# Mutating a minibinder against a bacterial 2Fe-2S ferredoxin-type domain-containing protein

Target sequence: MDLKKLTLMPHGLEVLLPEGASLTELERGTSQRVIPFGCQSGACGACMIEVLDGLDSLGEMDPDEVDFLEDLGRTDGPYRLACQCRLMDAATVRVAEEQ

Starting binder sequence: NSPFSLAENLIRLGKVYLKKVPEKKRDLFIKRFIEMVKEAMLLSKKERKELGEKFGEFLVKEIGVDKKDVEKFVRRFNKIVDSQ

Structure prediction before any mutation:
């Protein structure tokens, strides 16, 4: 089981998660609560992140997530819903600002 | 299992749809959406899904939101209900 690094900007916090772990795992264990998770089902947008590096490392974006981000006007990216991401390799993100 | 309350998640969903509501209908949408959220807090999951369907009908018939957008609203509403 390989650990992969998620870096959270602007503060530079580094968190290690097992390869393929859902980013919702940040709500468990010793991780600090730095991403605001709401429904965790991709329906509320609370967990939206900007991807600063490693977009390909966050797992596939299914059609429902694509469609939701389009409805929010966030198609020019790179944005993701963190609750729908899995950490496949190193990535750097920050919480998207509220509109 | 959601870190936010049902009301907070539903209010966030409502904000997504506010921009799809004609400007002249936005006050009516906000009033009825808030009333629906308050009602939902008092209901079972099954009753909440029925309420969401009824609100979807309101969006089509009274507000005039496109049917595709309303179908997405109901699906997303149900995801929030199920996450509680």
């Amino acid at each position: 089981m390989d650990l992969k690094k998620l870096t959270l900007m602007p503060h530079g916090l580094e968190v290690l998660l097992p390869e393929g772990a859902s980013l919702t795992e940040l709500e468990r264990g010793t991780s600090q609560r730095v991403i605001p998770f709401g429904c965790q089902s991709g329906a509320c947008g609370a967990c939206m992140i900007e991807v600063l590096d490693g977009l390909d490392s966050l797992g596939e974006m299914d059609p429902d997530e694509v469609d939701f981000l389009e409805d929010l006007g966030r198609t020019d990216g790179p944005y993701r819903l963190a609750c729908q991401c899995r950490l496949m390799d190193a990535a750097t993100v920050r919480v998207a600002e509220e509109q | 299992n959601s870190p936010f309350s049902l009301a907070e998640n539903l209010i966030r969903l409502g904000k997504v749809y506010l921009k799809k509501v004609p400007e002249k209908k936005r006050d009516l949408f906000i009033k009825r959406f808030i009333e629906m959220v308050k009602e939902a807090m008092l209901l079972s999951k099954k009753e909440r899904k029925e309420l969401g369907e009824k609100f979807g009908e309101f969006l089509v018939k009274e507000i005039g939101v496109d049917k595709k957008d309303v179908e997405k609203f109901v699906r997303r509403f149900n995801k929030i209900v199920d996450s509680q």

Every structure and effect on binding here is a computed prediction, plausible but unmeasured.

## F4→I and R75→K

When F4→I and R75→K are modeled, the complex is stabilized. In binder helix 1, I4 gives up F4's contacts with target F37, G38 and A46, while in helix 4, K75 preserves the salt bridge to target D64. Binder N9, I80 and S83 gain contacts around target C39 and C44, so a slight resettling may explain the gain. This mutant becomes the parent, the design on which further mutations are made.

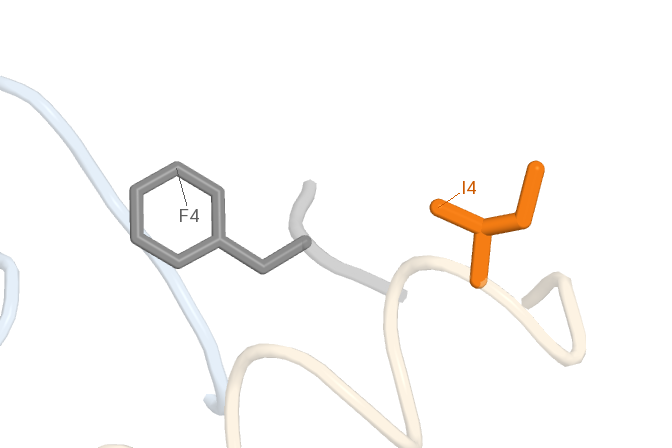
F4→I, with the old binder laid onto the new pose; close-ups show old side chains gray, new ones orange and target residues blue, though none is near enough here. These views use one predicted model apiece and draw its polar contacts as dashes; the discussion ignores those that don't recur across predictions.

## K15→Q, R76→L and K79→G

With K15→Q, R76→L and K79→G, predicted binding drops sharply, and the binder cannot be placed reliably. In the parent, K15 makes no steady contact, but R76 and K79 rest against target A43 and pair with D71 and D64, respectively. Losing these long, positive side chains beside an acidic helix is the likely cost.

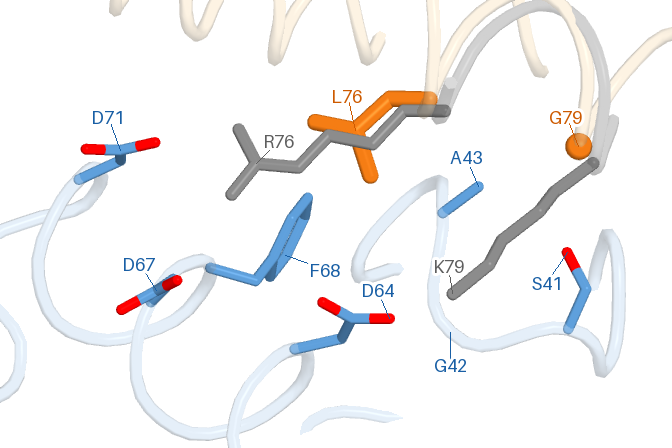
R76→L and K79→G, with target A43, D64, F68 and D71.

## V16→Y and K20→N

Predicted engagement of the target by the V16→Y, K20→N mutant wanes greatly. In helix 1, Y16 retains valine's contacts with target F68 and L72 and adds a hydrogen bond to the C44 backbone, but N20 loses the salt bridge to target D71. The lost charge, the added bulk or both may be responsible.

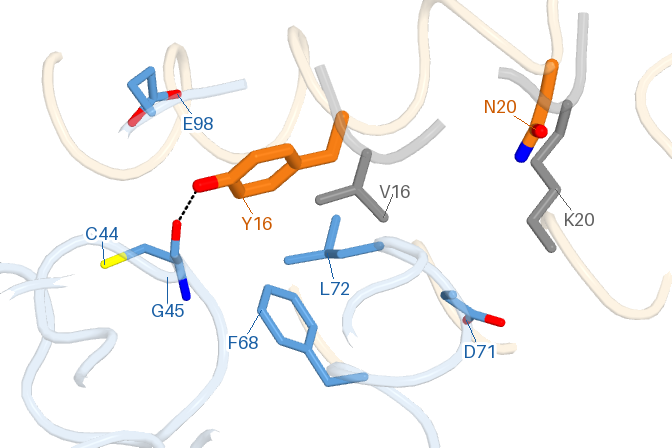
V16→Y and K20→N, with target C44, F68, D71 and L72.

## P3→L and I4→M

The binder with P3→L and I4→M should bind about as avidly as the parent. Neither position, at the start of helix 1, holds the target before or after, which probably explains the indifference. The parent is kept.

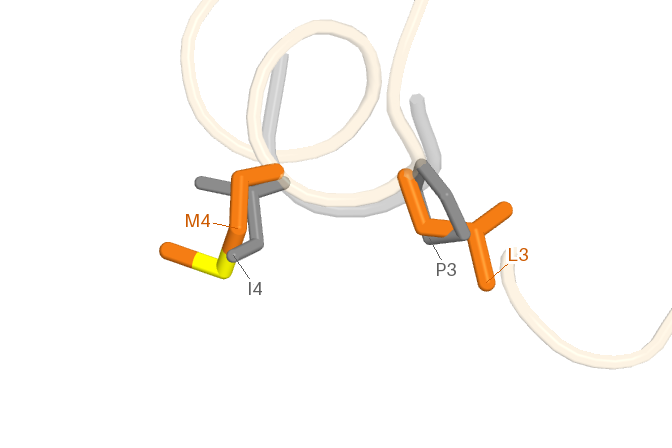
P3→L and I4→M, with no target residue near enough to draw.

## S5→R, N9→Y and I63→L

Modeling S5→R, N9→Y and I63→L stabilizes the complex. Like the asparagine it replaces, Y9 lies against target loop residues G38, C39 and C44, and it adds a hydrogen bond to the G38 backbone. Binder S83 loses its bond to target C39. Tyrosine's broad ring and hydroxyl plausibly suit this loop, although positions 5 and 63 could contribute without touching the target. This mutant is the new parent.

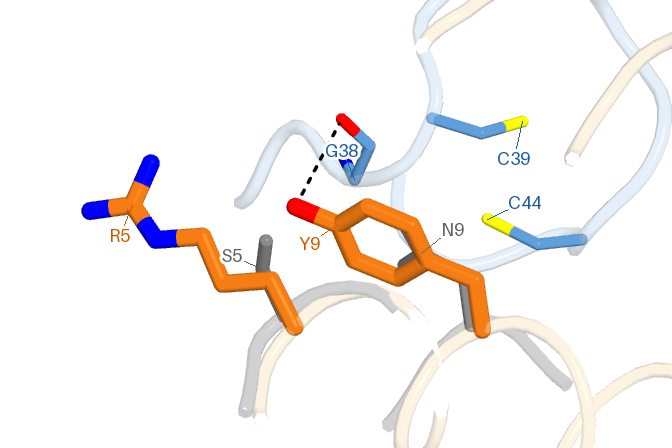
N9→Y and S5→R, with target G38, C39 and C44.

## R12→V, R76→H and K79→T

With R12→V, R76→H and K79→T, computed binding falls steeply, leaving no dependable arrangement of the complex. The parent's R12 lies along target C44 and A46 and pairs with E98, while R76 and K79 reach the acidic helix. The shorter replacements probably cannot supply the same packing and charge.

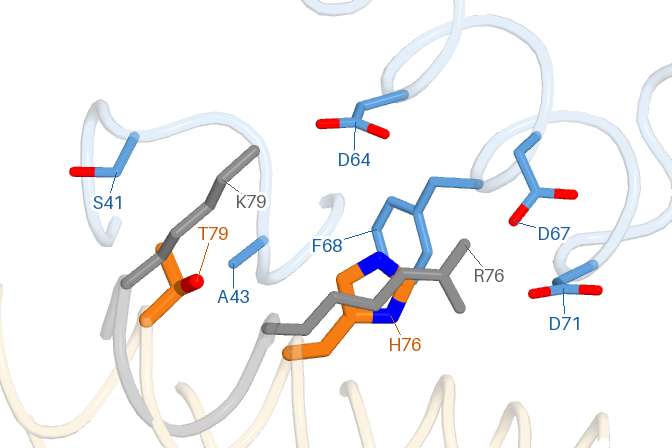
R76→H and K79→T, with target A43, D64, F68 and D71.

## P3→N and Y9→N

Modeled engagement weakens with P3→N and Y9→N. Position 3 stays out of contact. N9 still touches the target loop, but the hydrogen bond to G38 disappears, as does binder R12's salt bridge to E98. These losses may contribute, though this pair does not isolate them.

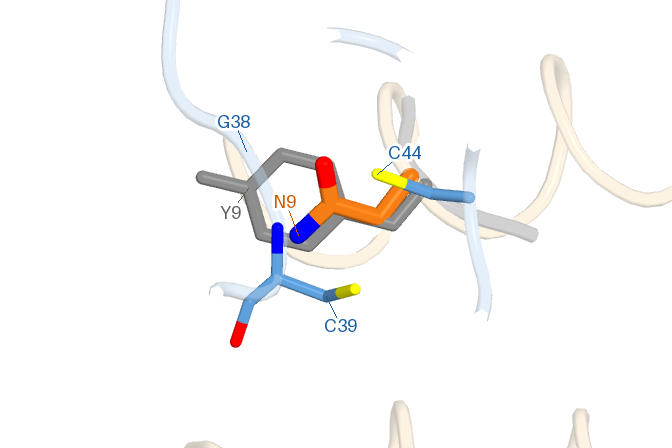
Y9→N, with target G38, C39 and C44.

## K20→H and I80→D

The binder with K20→H and I80→D should bind far less avidly than the parent, and its placement is uncertain. Histidine, mostly neutral, is a poor substitute for lysine opposite target D71. In helix 4, I80 nestles against target C39 and A43, where aspartate would probably bury a charge.

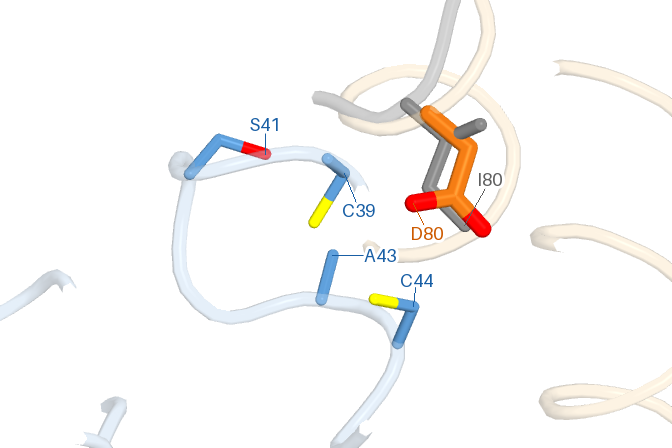
I80→D, with target C39, S41, A43 and C44.

## K72→H and I80→V

When K72→H and I80→V are modeled, the complex is strongly destabilized. Position 72 trades its salt bridge with target D71 for a hydrogen bond. Binder Y17 also bonds to D71, but K20 and R76 lose their salt bridges to it. Meanwhile the smaller V80 keeps target A43 but no longer reaches C39. Either disturbance could explain the loss.

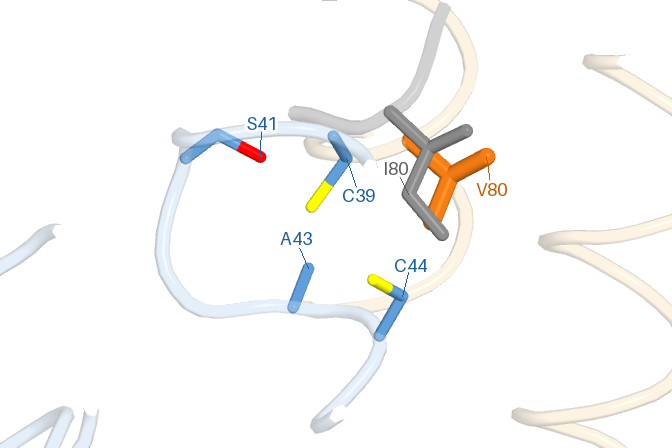
I80→V, with target C39, S41, A43 and C44.

## K79→N and S83→W

Expected binding goes far down with K79→N and S83→W. N79 only grazes target S41 and A43 and lacks lysine's salt bridge to D64. W83 extends serine's contact with target C39 to Q40, but the ring apparently either fails to compensate or is itself a burden.

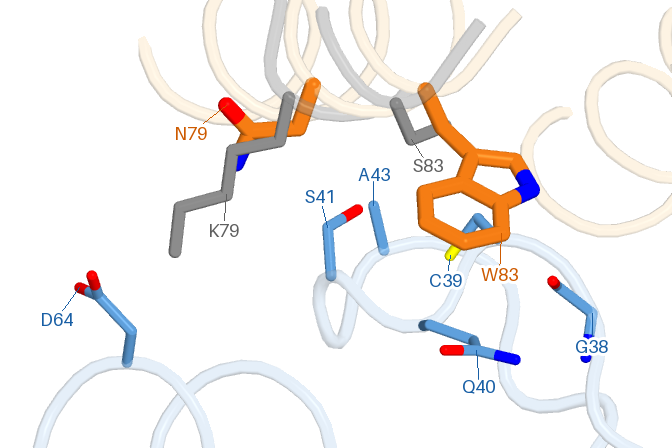
S83→W and K79→N, with target C39, Q40, S41, A43 and D64.

## K75→R and I80→A

Predicted engagement fades markedly with K75→R and I80→A, and no reliable bound structure emerges. Arginine at 75 already pairs with target D64 in the starting binder, so suspicion falls on alanine, likely too small to cover target C39 and A43.

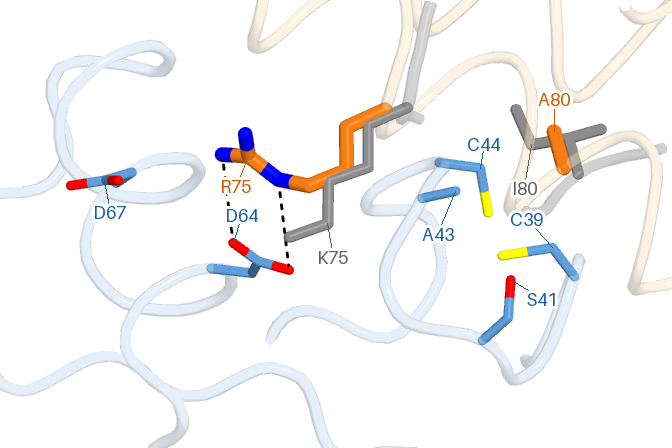
I80→A and K75→R, with target C39, A43, D64 and D67.

## R12→V and Y17→R

The R12→V, Y17→R mutant should bind much less avidly, and its position on the target is unresolved. The parent's Y17 only brushes target D71, whereas R12 engages C44, A46 and E98. Shortening R12 is the likelier cause, although R17 cannot be cleared.

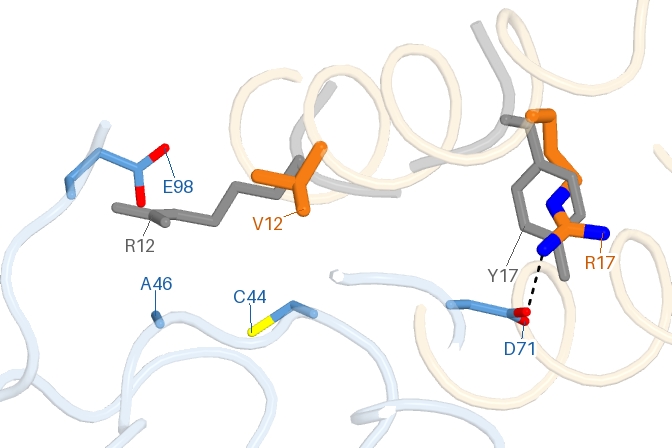
R12→V and Y17→R, with target C44, A46, D71 and E98.

## Y9→N and R12→F

Modeling Y9→N and R12→F greatly destabilizes the complex. F12 still lies against target C44 and A46 but cannot pair with E98, and N9 lacks the bond to target G38. Binder K79 also loses its backbone hydrogen bond to target S41. Nonpolar contact alone may be insufficient at position 12.

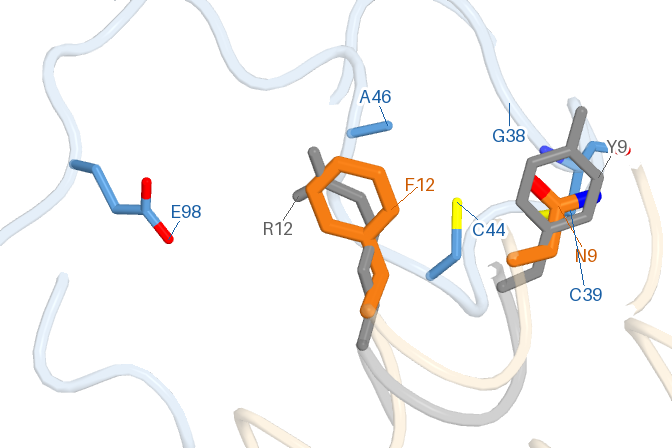
Y9→N and R12→F, with target G38, C44, A46 and E98.

## Y9→N and D69→E

With Y9→N and D69→E, predicted binding stays about level, and the parent is retained. In helix 4, E69 still holds a negative charge near target D71. The bond from position 9 to target G38 and R12's bridge to target E98 both vanish, suggesting that neither is indispensable.

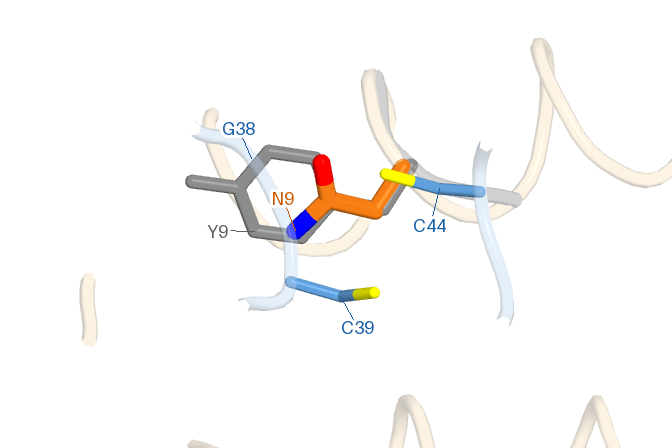
Y9→N, with target G38, C39 and C44.

## Y9→N, I11→L and Y17→M

Computed engagement persists essentially unchanged with Y9→N, I11→L and Y17→M, so the parent stands. Neither L11 nor M17 makes steady contact. The bonds to target G38 and E98 are lost again, but binder N9 and S83 now hydrogen-bond to the C39 backbone, perhaps compensating.

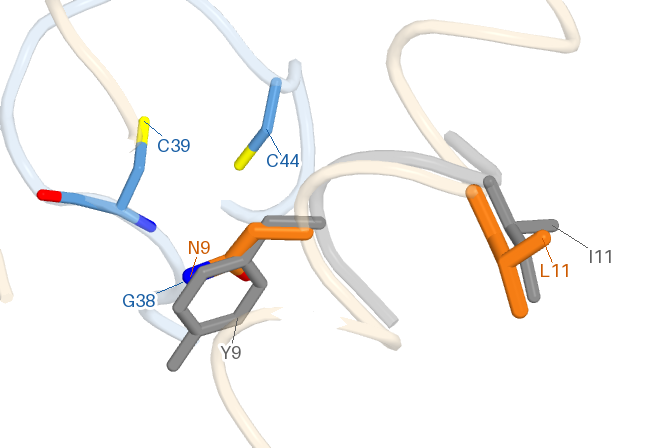
Y9→N and I11→L, with target G38, C39 and C44.

## N1→S and K72→N

The binder with N1→S and K72→N should bind more avidly, and it becomes the parent. Position 1 has no steady contact in either form, and N72 gives up the salt bridge to target D71, merely skimming D67. The contacts do not explain the gain, though binder K20 and R76 still pair with D71 and may make K72 redundant.

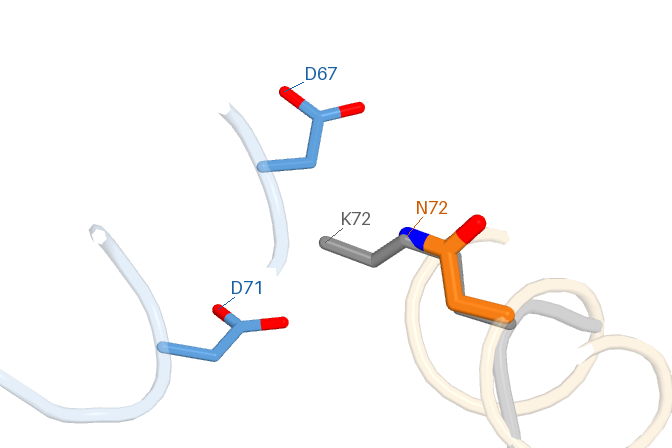
K72→N, with target D67 and D71.

## L13→H, Y17→Q and K79→A

When L13→H, Y17→Q and K79→A are modeled, the complex is severely destabilized and its geometry becomes uncertain. H13 puts a polar group where leucine lightly meets target A43 and F68, Q17 replaces a marginal contact, and A79 cannot pair with target D64. The last fits the other losses involving K79, but the blame may be shared.

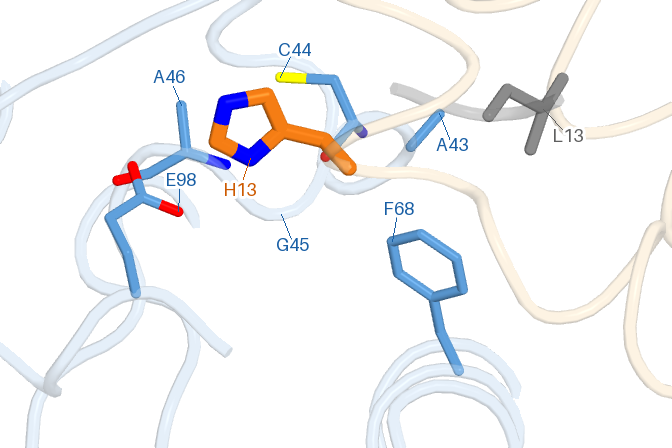
L13→H, laid onto the earlier design's pose, with target A43, C44, A46 and F68.

## K75→H and S83→Y

Predicted binding goes down sharply with K75→H and S83→Y. H75 reduces the salt bridge with target D64 to a hydrogen bond, and Y83 leans on target Q40 and S41. Binder K79 shifts from target A43 toward S41. Lost charge at 75 and crowding at 83 are both plausible causes.

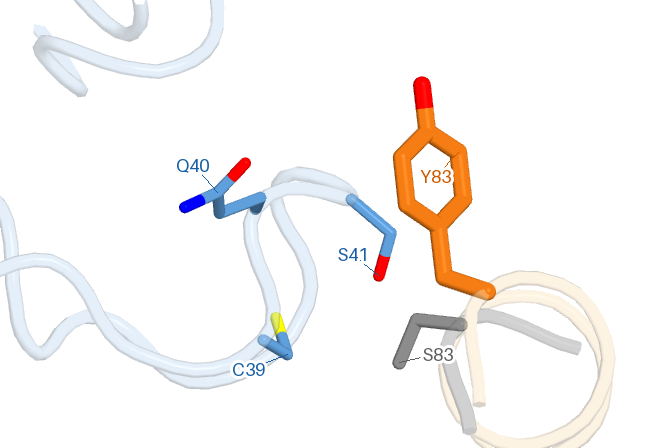
S83→Y, with target C39, Q40 and S41.

## K75→M, R76→L and I80→L

Modeled engagement wanes steeply with K75→M, R76→L and I80→L, leaving no trustworthy placement. M75 and L76 cannot form the parent's salt bridges to target D64 and D71. That could suffice to explain the loss, so whether leucine can replace I80 against target C39 and A43 remains open.

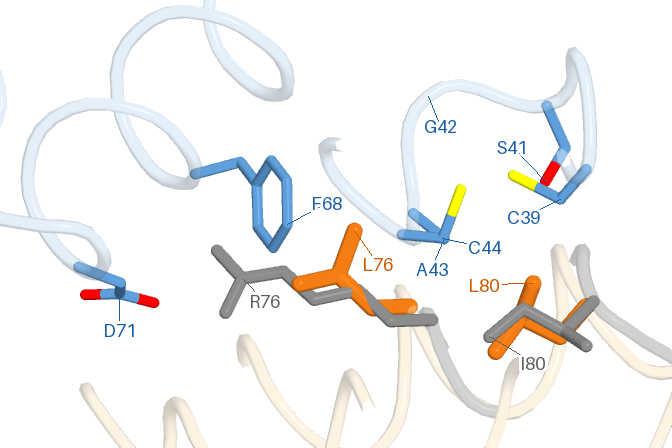
R76→L and I80→L, with target C39, A43, F68 and D71.

## What the predictions favor

The best design carries N1→S, F4→I, S5→R, N9→Y, I63→L, K72→N and R75→K. It is predicted to bind far better than the starting binder, with a confidently modeled interface.

Its sequence: SSPIRLAEYLIRLGKVYLKKVPEKKRDLFIKRFIEMVKEAMLLSKKERKELGEKFGEFLVKELGVDKKDVENFVKRFNKIVDSQ

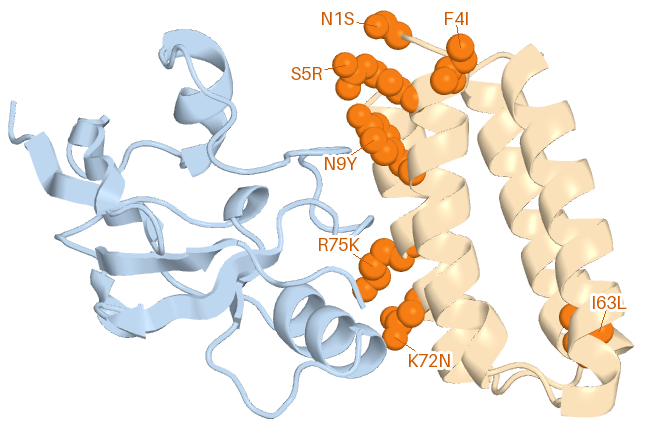
The final complex, with the target pale blue, the binder pale orange and side chains that differ from the start as orange spheres.

Opposite the target's acidic helix, the predictions favor long, positive side chains: binder K75 and K79 for D64, and K20 and R76 for D71. Not every available salt bridge is needed, since neutral asparagine serves at 72. A compact nonpolar residue, V16, covers target F68 and L72.

Against the target's cysteine-bearing loop, they favor isoleucine at 80 for C39 and A43, and arginine at 12 along C44 and A46, even though its bridge to E98 seems dispensable. Tyrosine suits position 9, but asparagine can match it in some combinations.

Because the mutations come in groups, these assignments are inferences. They argue against shrinking or charging position 80, removing the positive side chains at 12, 20, 75, 76 or 79, and placing large aromatic rings at 16 or 83.